# Changing a nanobody against human NXNL2

The target was human nucleoredoxin-like protein 2 (NXNL2).

Target sequence: MVDILGERHLVTCKGATVEAEAALQNKVVALYFAAARCAPSRDFTPLLCDFYTALVAEARRPAPFEVVFVSADGSSQEMLDFMRELHGAWLALPFHDPYRHELRKRYNVTAIPKLVIVKQNGEVITNKGRKQIRERGLACFQDWVEAADIFQNFSV

Starting nanobody, numbered sequentially along the chain: QLQLVESGGGLVQPGGSLRLSCEASGFTFSDYAMGWYRQAPGKQRELVAFITSGGSTNYADSVKGRFTISRDNAKNTVYLQMNSLRPEDTAIYYCAAGEYTIEWDSGSYVVTYDYWGKGTPVTVSS

This is the structural model for those sequences.
Amino acid sequence: MVDILGERHLVTCKGATVEAEAALQNKVVALYFAAARCAPSRDFTPLLCDFYTALVAEARRPAPFEVVFVSADGSSQEMLDFMRELHGAWLALPFHDPYRHELRKRYNVTAIPKLVIVKQNGEVITNKGRKQIRERGLACFQDWVEAADIFQNFSV
Amino acid sequence: QLQLVESGGGLVQPGGSLRLSCEASGFTFSDYAMGWYRQAPGKQRELVAFITSGGSTNYADSVKGRFTISRDNAKNTVYLQMNSLRPEDTAIYYCAAGEYTIEWDSGSYVVTYDYWGKGTPVTVSS
């Protein structure tokens, strides 16, 4: 993700820091704009967690897929509590990183939750990731990985 | 393909009751917000009620206390129980399925309905 996350660091729900480039290289990336006090975000997050878990966390051959949470929460504690309560084992932009606002503007996010699927260069594969997951389940990932030109064996 | 089929409409006297049903097929029903809308002749389509995938409900002021929306995920069906019906409730009633979001700047709900039924007519007349 050199083009849109560069030399930034991402965080896990346990507070560990990882380098964005290393964590996201050669993967389909889903940018997840959401907030803990947003009822629609809370309704969707478990579905995204099930999707991610099936593709990555519980798969024998993990899919080349990662989620980056872009929080619209009012505090770092709300963000972390949300991640611990409902999120899968994915990553987030740090709460204090002002780049959260730049990503919102870049992808024209006016309402949350929003799931934007992007290529390595930040180009949008789809901005309807929520609808596709809801309608097609795991099958939608095959279209995303083809659009990203990633040629890697994985279990779906 | 997702399909929505309404039923239960008809002619009823003022003060009467009807129960509308909307059966969904071709998708994971439990993951959608469901809504009932109505359109009287010559008027704009308006929200009657919606129910989120999480089970929270919302009603138009004109129907609060008289109408109840509910869902049965095992049957892929959403219901609208309409009590104490009035002539102004006369309309075609549409079932819709989609997503709801919160607009960032205003904090307002935004509902994007991807699927609509064909409607079931309700007439309230003496």

Every structure and binding outcome described here was predicted by computation, not measured.

## 1. V110T

The first change replaced Val110, in the binder's CDR3 loop, with the similarly shaped but polar threonine. The valine had no lasting contact with the target.

Predicted affinity increased greatly, and this variant became the reference, the design on which further changes were built. The threonine made no lasting contact either. Elsewhere, binder Asp31 left target Leu47 for Phe44 and formed salt bridges with target Arg130 and Arg134, while binder Tyr100 lost its hydrogen bond to target Asp43. The benefit was probably indirect, perhaps a loop adjustment that improved charge pairing.

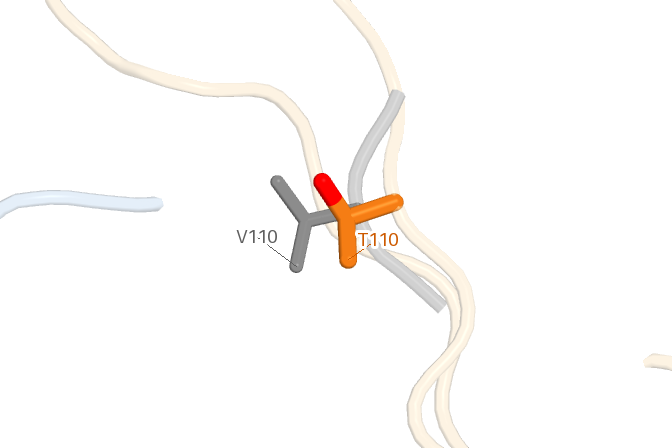
V110T, with the old side chain gray and the new one orange; target residues, blue in close-ups, are too distant to appear here. In every panel, a dashed line is a polar contact in that particular model; only those that persist from model to model count as bonds in the text.

## 2. T110E and V111Y

Binder Thr110 and Val111, neither steadily touching the target, became glutamate and tyrosine.

The variant scored below the reference and was set aside. Glu110 only grazed target Ala111, and binder Tyr111 found no partner. Binder Leu2 and Tyr32 gained packing against target Glu135, and binder Tyr100 against target Ala39. These gains did not explain the decline, which could have come from either change.

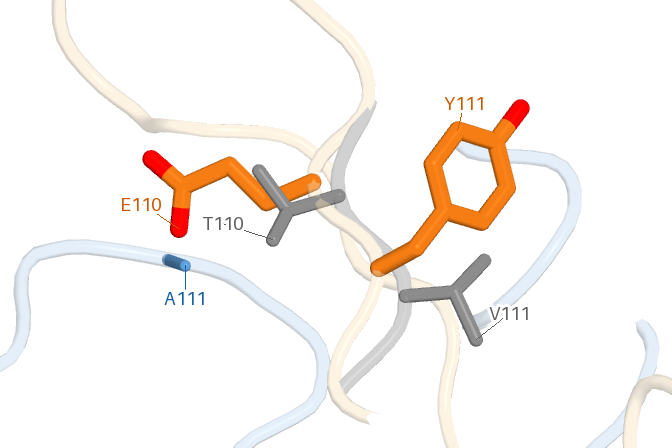
T110E and V111Y beside target Ala111.

## 3. D105P and T110E

T110E was next paired with proline in place of binder Asp105, a CDR3 residue that formed a salt bridge with target Arg104.

Predicted affinity was essentially unchanged, and the reference stayed. Pro105 lost the bridge, and Glu110 brushed target Ala111. Binder Trp104 exchanged target Phe33, Arg104 and Val109 for Ala35, while binder Tyr32 gained packing against target Glu135. The bridge seemed dispensable, although compensation was possible.

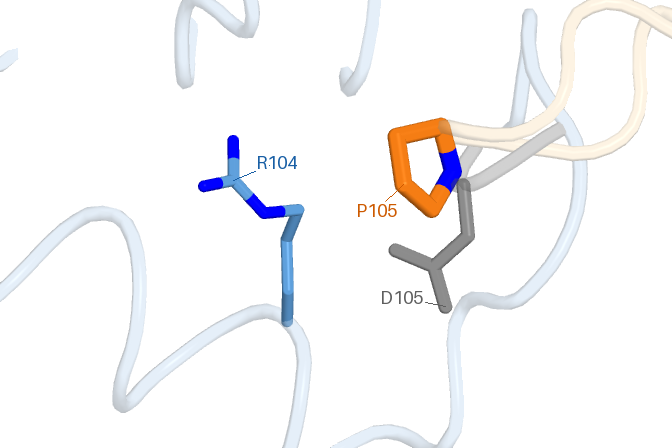
D105P beside target Arg104.

## 4. T110Q

Binder Thr110, which had no regular target partner, was changed alone to glutamine.

The modelled interaction got much weaker, so threonine stayed. Gln110 skimmed target Ala111. In CDR1, Phe27 settled against target Arg134 and Glu135, and binder Thr28 hydrogen-bonded to the Arg134 backbone. However, binder Asp31 lost its packing against target Phe44 and its bridges to Arg130 and Arg134. These were the contacts that had arrived with V110T, which suggested that they mattered more than their replacements.

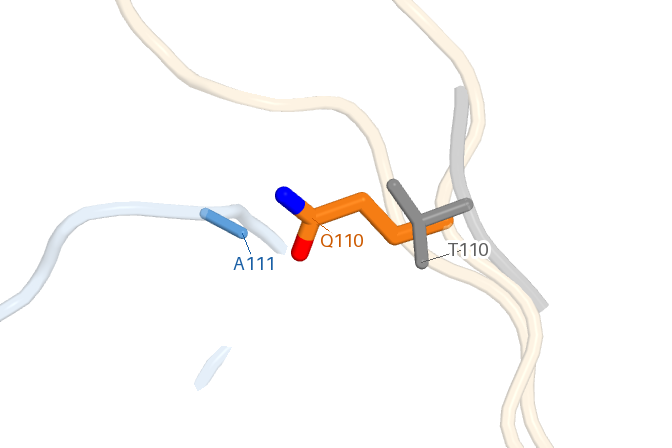
T110Q beside target Ala111.

## 5. T110Y

The same noncontacting binder threonine was replaced by a bulky, aromatic tyrosine.

This variant was inferior by the score and was dropped. Tyr110 did not engage the target, and no contacts shifted elsewhere, so the interface offered no explanation.

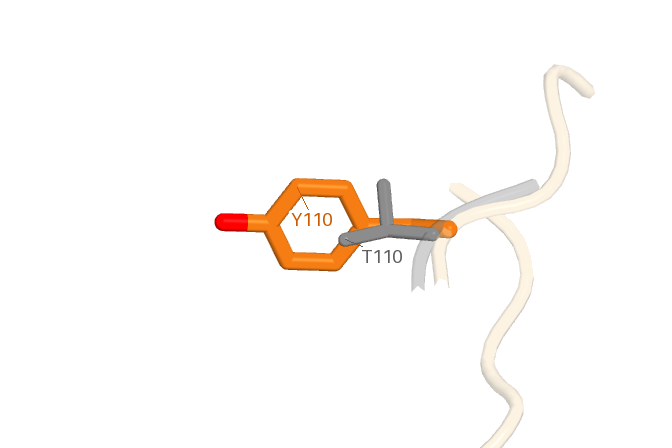
T110Y, with no target residue near enough to be drawn.

## 6. D31E and T110E

Alongside T110E, binder Asp31 was lengthened to glutamate. The aspartate had rested against target Phe44 and Arg134 and paired its charge with Arg130 and Arg134.

Predicted affinity decreased sharply, and neither change was kept. Glu31 lay against target Leu47 and Arg134 without salt bridges, and binder Glu110 grazed target Ala111. Binder Phe27 and Thr28 gained contacts, but Glu99 lost packing against target Arg134, as did binder Trp104 against target Phe33. Glutamate preserves the charge, so its extra length may have spoiled the geometry, though D31E was never tested alone.

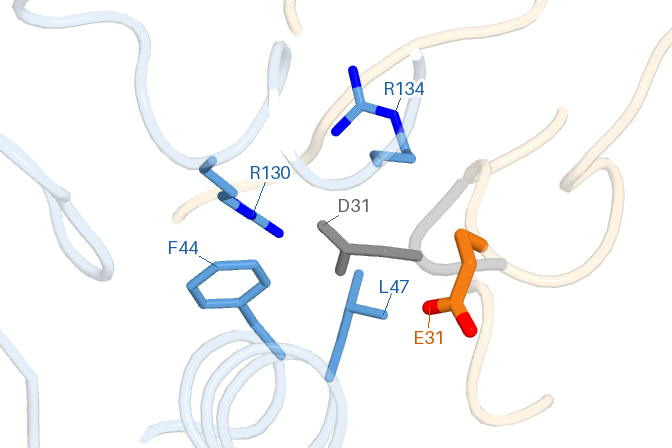
D31E with target Phe44, Leu47, Arg130 and Arg134.

## 7. S53Y, S56R, I102M and T110E

This variant changed both CDR2 and CDR3. Binder Ser53 had only brushed target Asp43, while binder Ser56 and Thr110 had no steady partners. Binder Ile102 had packed against target Cys38 and Pro40 and shared a backbone hydrogen bond with Ile112.

The variant scored above the reference and replaced it, carrying all four changes forward. Tyr53 lay against target Leu47. Met102 kept the backbone bond and packed against target Cys38 and Ile112, while binder Arg56 and Glu110 made no lasting contact. Binder Tyr109 gained hydrogen bonds to the target backbone at Arg37 and Ala39, binder Asp31 reached Leu47, and binder Thr101 left Ile112. An aromatic ring and a flexible methionine plausibly suited these nonpolar patches, but no single change could be credited.

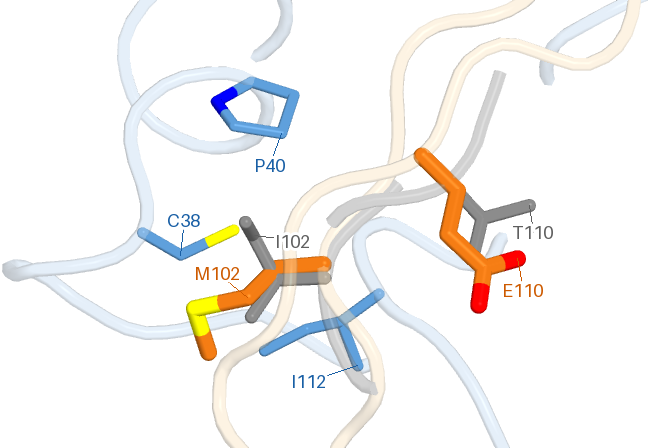
I102M and T110E with target Cys38, Pro40 and Ile112.

## 8. F27Y and M102I

Binder Phe27, without a steady contact, became tyrosine. Met102, which lay against target Cys38 and Ile112, reverted to isoleucine.

The modelled interaction was about as strong as before, leaving the reference in place. Tyr27 packed along target Arg134 to Arg136 and hydrogen-bonded to the backbone from Glu135 to Gly137. Binder Ile102 touched target Cys38 and Pro40 and retained the backbone bond. Among other shifts, binder Tyr53 lost target Leu47, and binder Tyr109 lost its bond to target Arg37. Gains and losses may have cancelled.

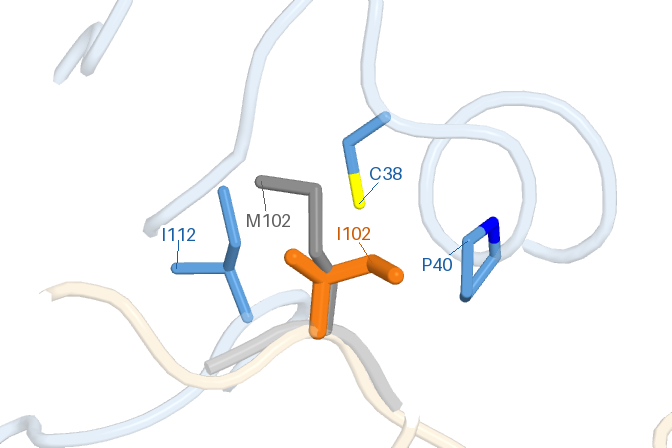
M102I with target Cys38, Pro40 and Ile112.

## 9. Y53W, E103V and Y113F

Before these changes, binder Tyr53 rested against target Leu47, binder Glu103 lightly touched target Thr110 and Ala111, and binder Tyr113 had no stable contact.

The variant scored level with the reference and was not adopted. Trp53 packed against target Asp43 instead, while binder Val103 and Phe113 remained as peripheral as their predecessors. Binder Tyr109 lost its bond to target Arg37. The larger ring apparently just traded one contact for another.

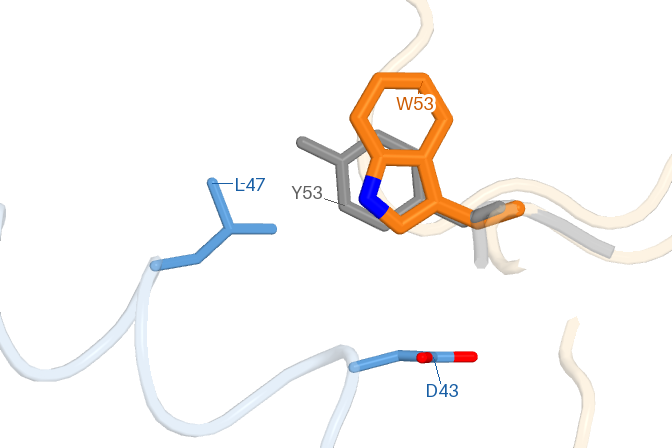
Y53W with target Asp43 and Leu47.

## 10. S30R, E103V, D105P and Y113F

The peripheral changes E103V and Y113F returned with S30R and D105P. Binder Ser30 had touched target Leu47, and binder Asp105 had bridged to target Arg104.

Predicted affinity increased, and all four changes entered the new reference. Arg30 kept the Leu47 contact, hydrogen-bonded to the backbone of target Pro46 and formed a salt bridge with Asp50. Binder Pro105 gave up its predecessor's bridge, and Val103 and Phe113 added no contacts. Binder Asp31 and Tyr53 left Leu47, the tyrosine moving to target Asp43.

Arginine can lay its long stem over a leucine while reaching an acidic partner. It was the likeliest contributor, since the other changes had appeared in neutral variants, but it was not isolated.

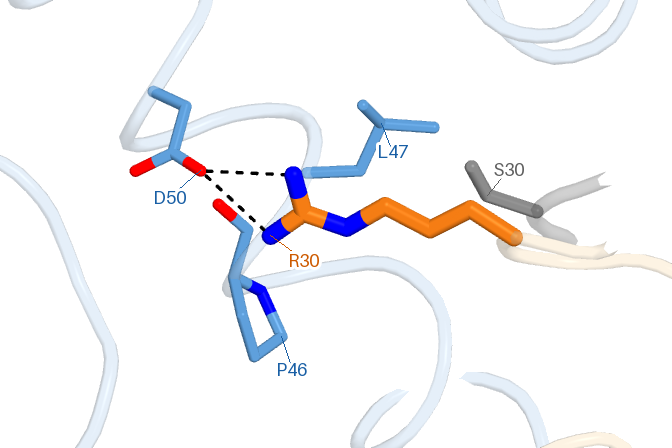
S30R with target Pro46, Leu47 and Asp50.

## 11. F27Y

Binder Phe27, still lacking a steady partner, was now changed to tyrosine on its own.

Predicted affinity hardly moved, and phenylalanine was retained. Tyr27 packed against target Arg134 and Glu135 and hydrogen-bonded to the backbone from Arg134 to Gly137. Binder Tyr100 replaced Tyr53 against target Asp43, and binder Thr101 replaced Met102 in packing against target Ile112. Polar groups must shed water to bond with each other, which may explain why the added bonds brought no net gain.

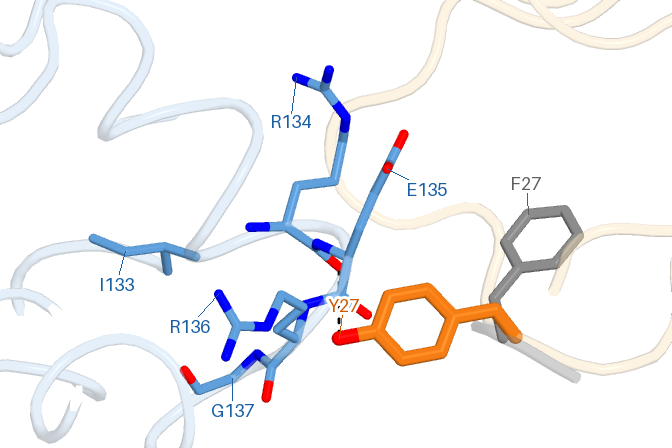
F27Y with target Ile133 through Gly137.

## 12. T28N and P105D

Binder Thr28 became asparagine and Pro105 reverted to aspartate. Neither old residue had a persistent target contact.

The variant scored slightly below the reference and was not kept. Asn28 found no partner, while Asp105 restored the bridge to target Arg104. Binder Trp104 gained target Phe33 and Val109, and binder Tyr100 lost target Ala39. The contacts did not clearly account for the small decline.

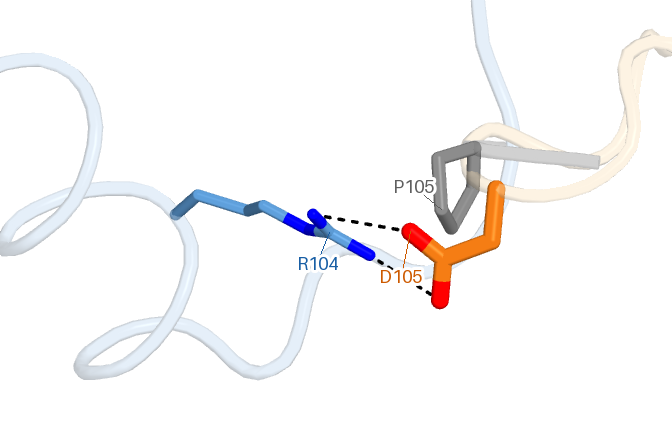
P105D beside target Arg104.

## 13. T28K and P105D

The same noncontacting binder residues were changed again, this time with lysine at position 28.

The result was comparable by the score, and the reference stood. Lys28 stayed unengaged, and the Asp105 bridge and extra Trp104 packing returned. Binder Arg56 gained a bridge to target Asp43, but binder Glu99 lost its bridge to target Arg130, and binder Tyr53 and Tyr100 lost some packing. Again, pairing with target Arg104 appeared to offer little.

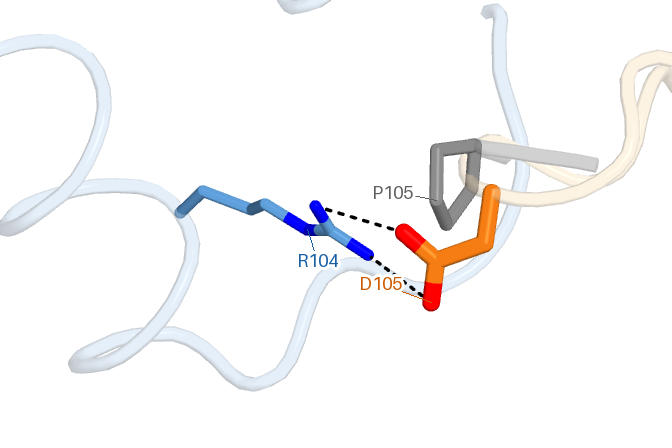
P105D in this variant, with target Arg104.

## 14. T52R and W104F

Binder Thr52, which grazed target Asp43, became arginine, and binder Trp104 became phenylalanine. The tryptophan had packed against target Ala72 and Arg104 and shared a backbone hydrogen bond with target Thr110.

The modelled interaction got weaker, and both changes were discarded. Arg52 touched target Ala39 and bridged to Asp43. Phe104 kept the backbone bond and packed against target Ala72, Thr110 and Ile112, but not Arg104. Binder Gly54 lost its backbone bond to Asp43, and binder Glu99 and Tyr100 lost packing. The smaller ring may have filled its site less well, or the arginine may have disturbed CDR2.

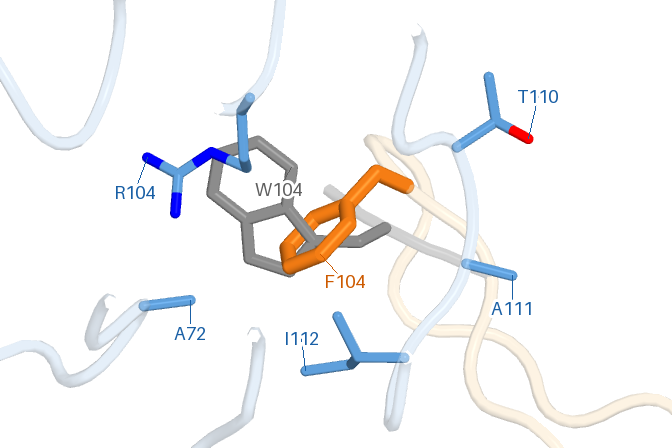
W104F with target Ala72, Arg104, Thr110, Ala111 and Ile112.

## The final design and what the target favors

Variant 10 was the best overall. It scored far above the starting nanobody, with a confidently predicted interface, and carried S30R, S53Y, S56R, I102M, E103V, D105P, V110E and Y113F.

Final sequence: QLQLVESGGGLVQPGGSLRLSCEASGFTFRDYAMGWYRQAPGKQRELVAFITYGGRTNYADSVKGRFTISRDNAKNTVYLQMNSLRPEDTAIYYCAAGEYTMVWPSGSYEVTFDYWGKGTPVTVSS

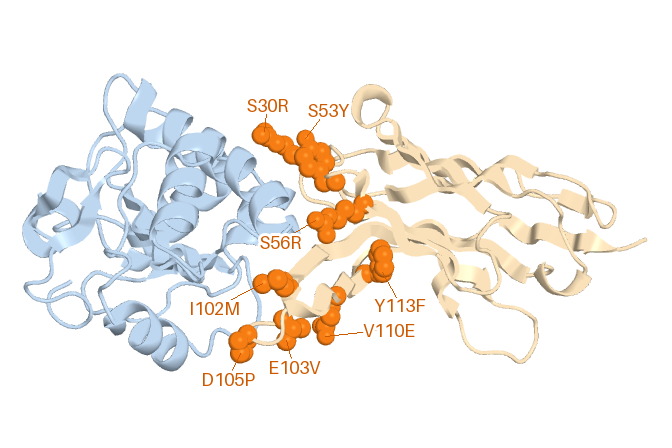
The final complex, with the target pale blue, the binder pale orange and side chains that differ from the start as orange spheres.

The predictions favored well-placed charges against the target's helices: binder Asp31 and Glu99 facing target Arg130 and Arg134, and a long, positive side chain at binder position 30 reaching target Asp50. Binder Tyr32 and Tyr115 added aromatic contacts with target Arg134 and Glu135, respectively.

Along the target's loops, the favored designs paired the backbones of binder positions 102 and 104 with target Ile112 and Thr110, using a nonpolar methionine or isoleucine at 102 and tryptophan at 104. Binder Tyr53, Tyr100 and Tyr109 covered the target stretch from Arg37 to Asp43, helped by binder Gly54 and Arg56.

The predictions argued against glutamine or tyrosine at binder position 110, where threonine was far superior to valine by the score and glutamate appeared only in combinations. They also disfavored the variants containing D31E, V111Y, or T52R with W104F. Extra bonds from binder Tyr27 or Asp105 brought no evident gain, whereas both large drops in predicted affinity coincided with losing the salt bridges at binder position 31.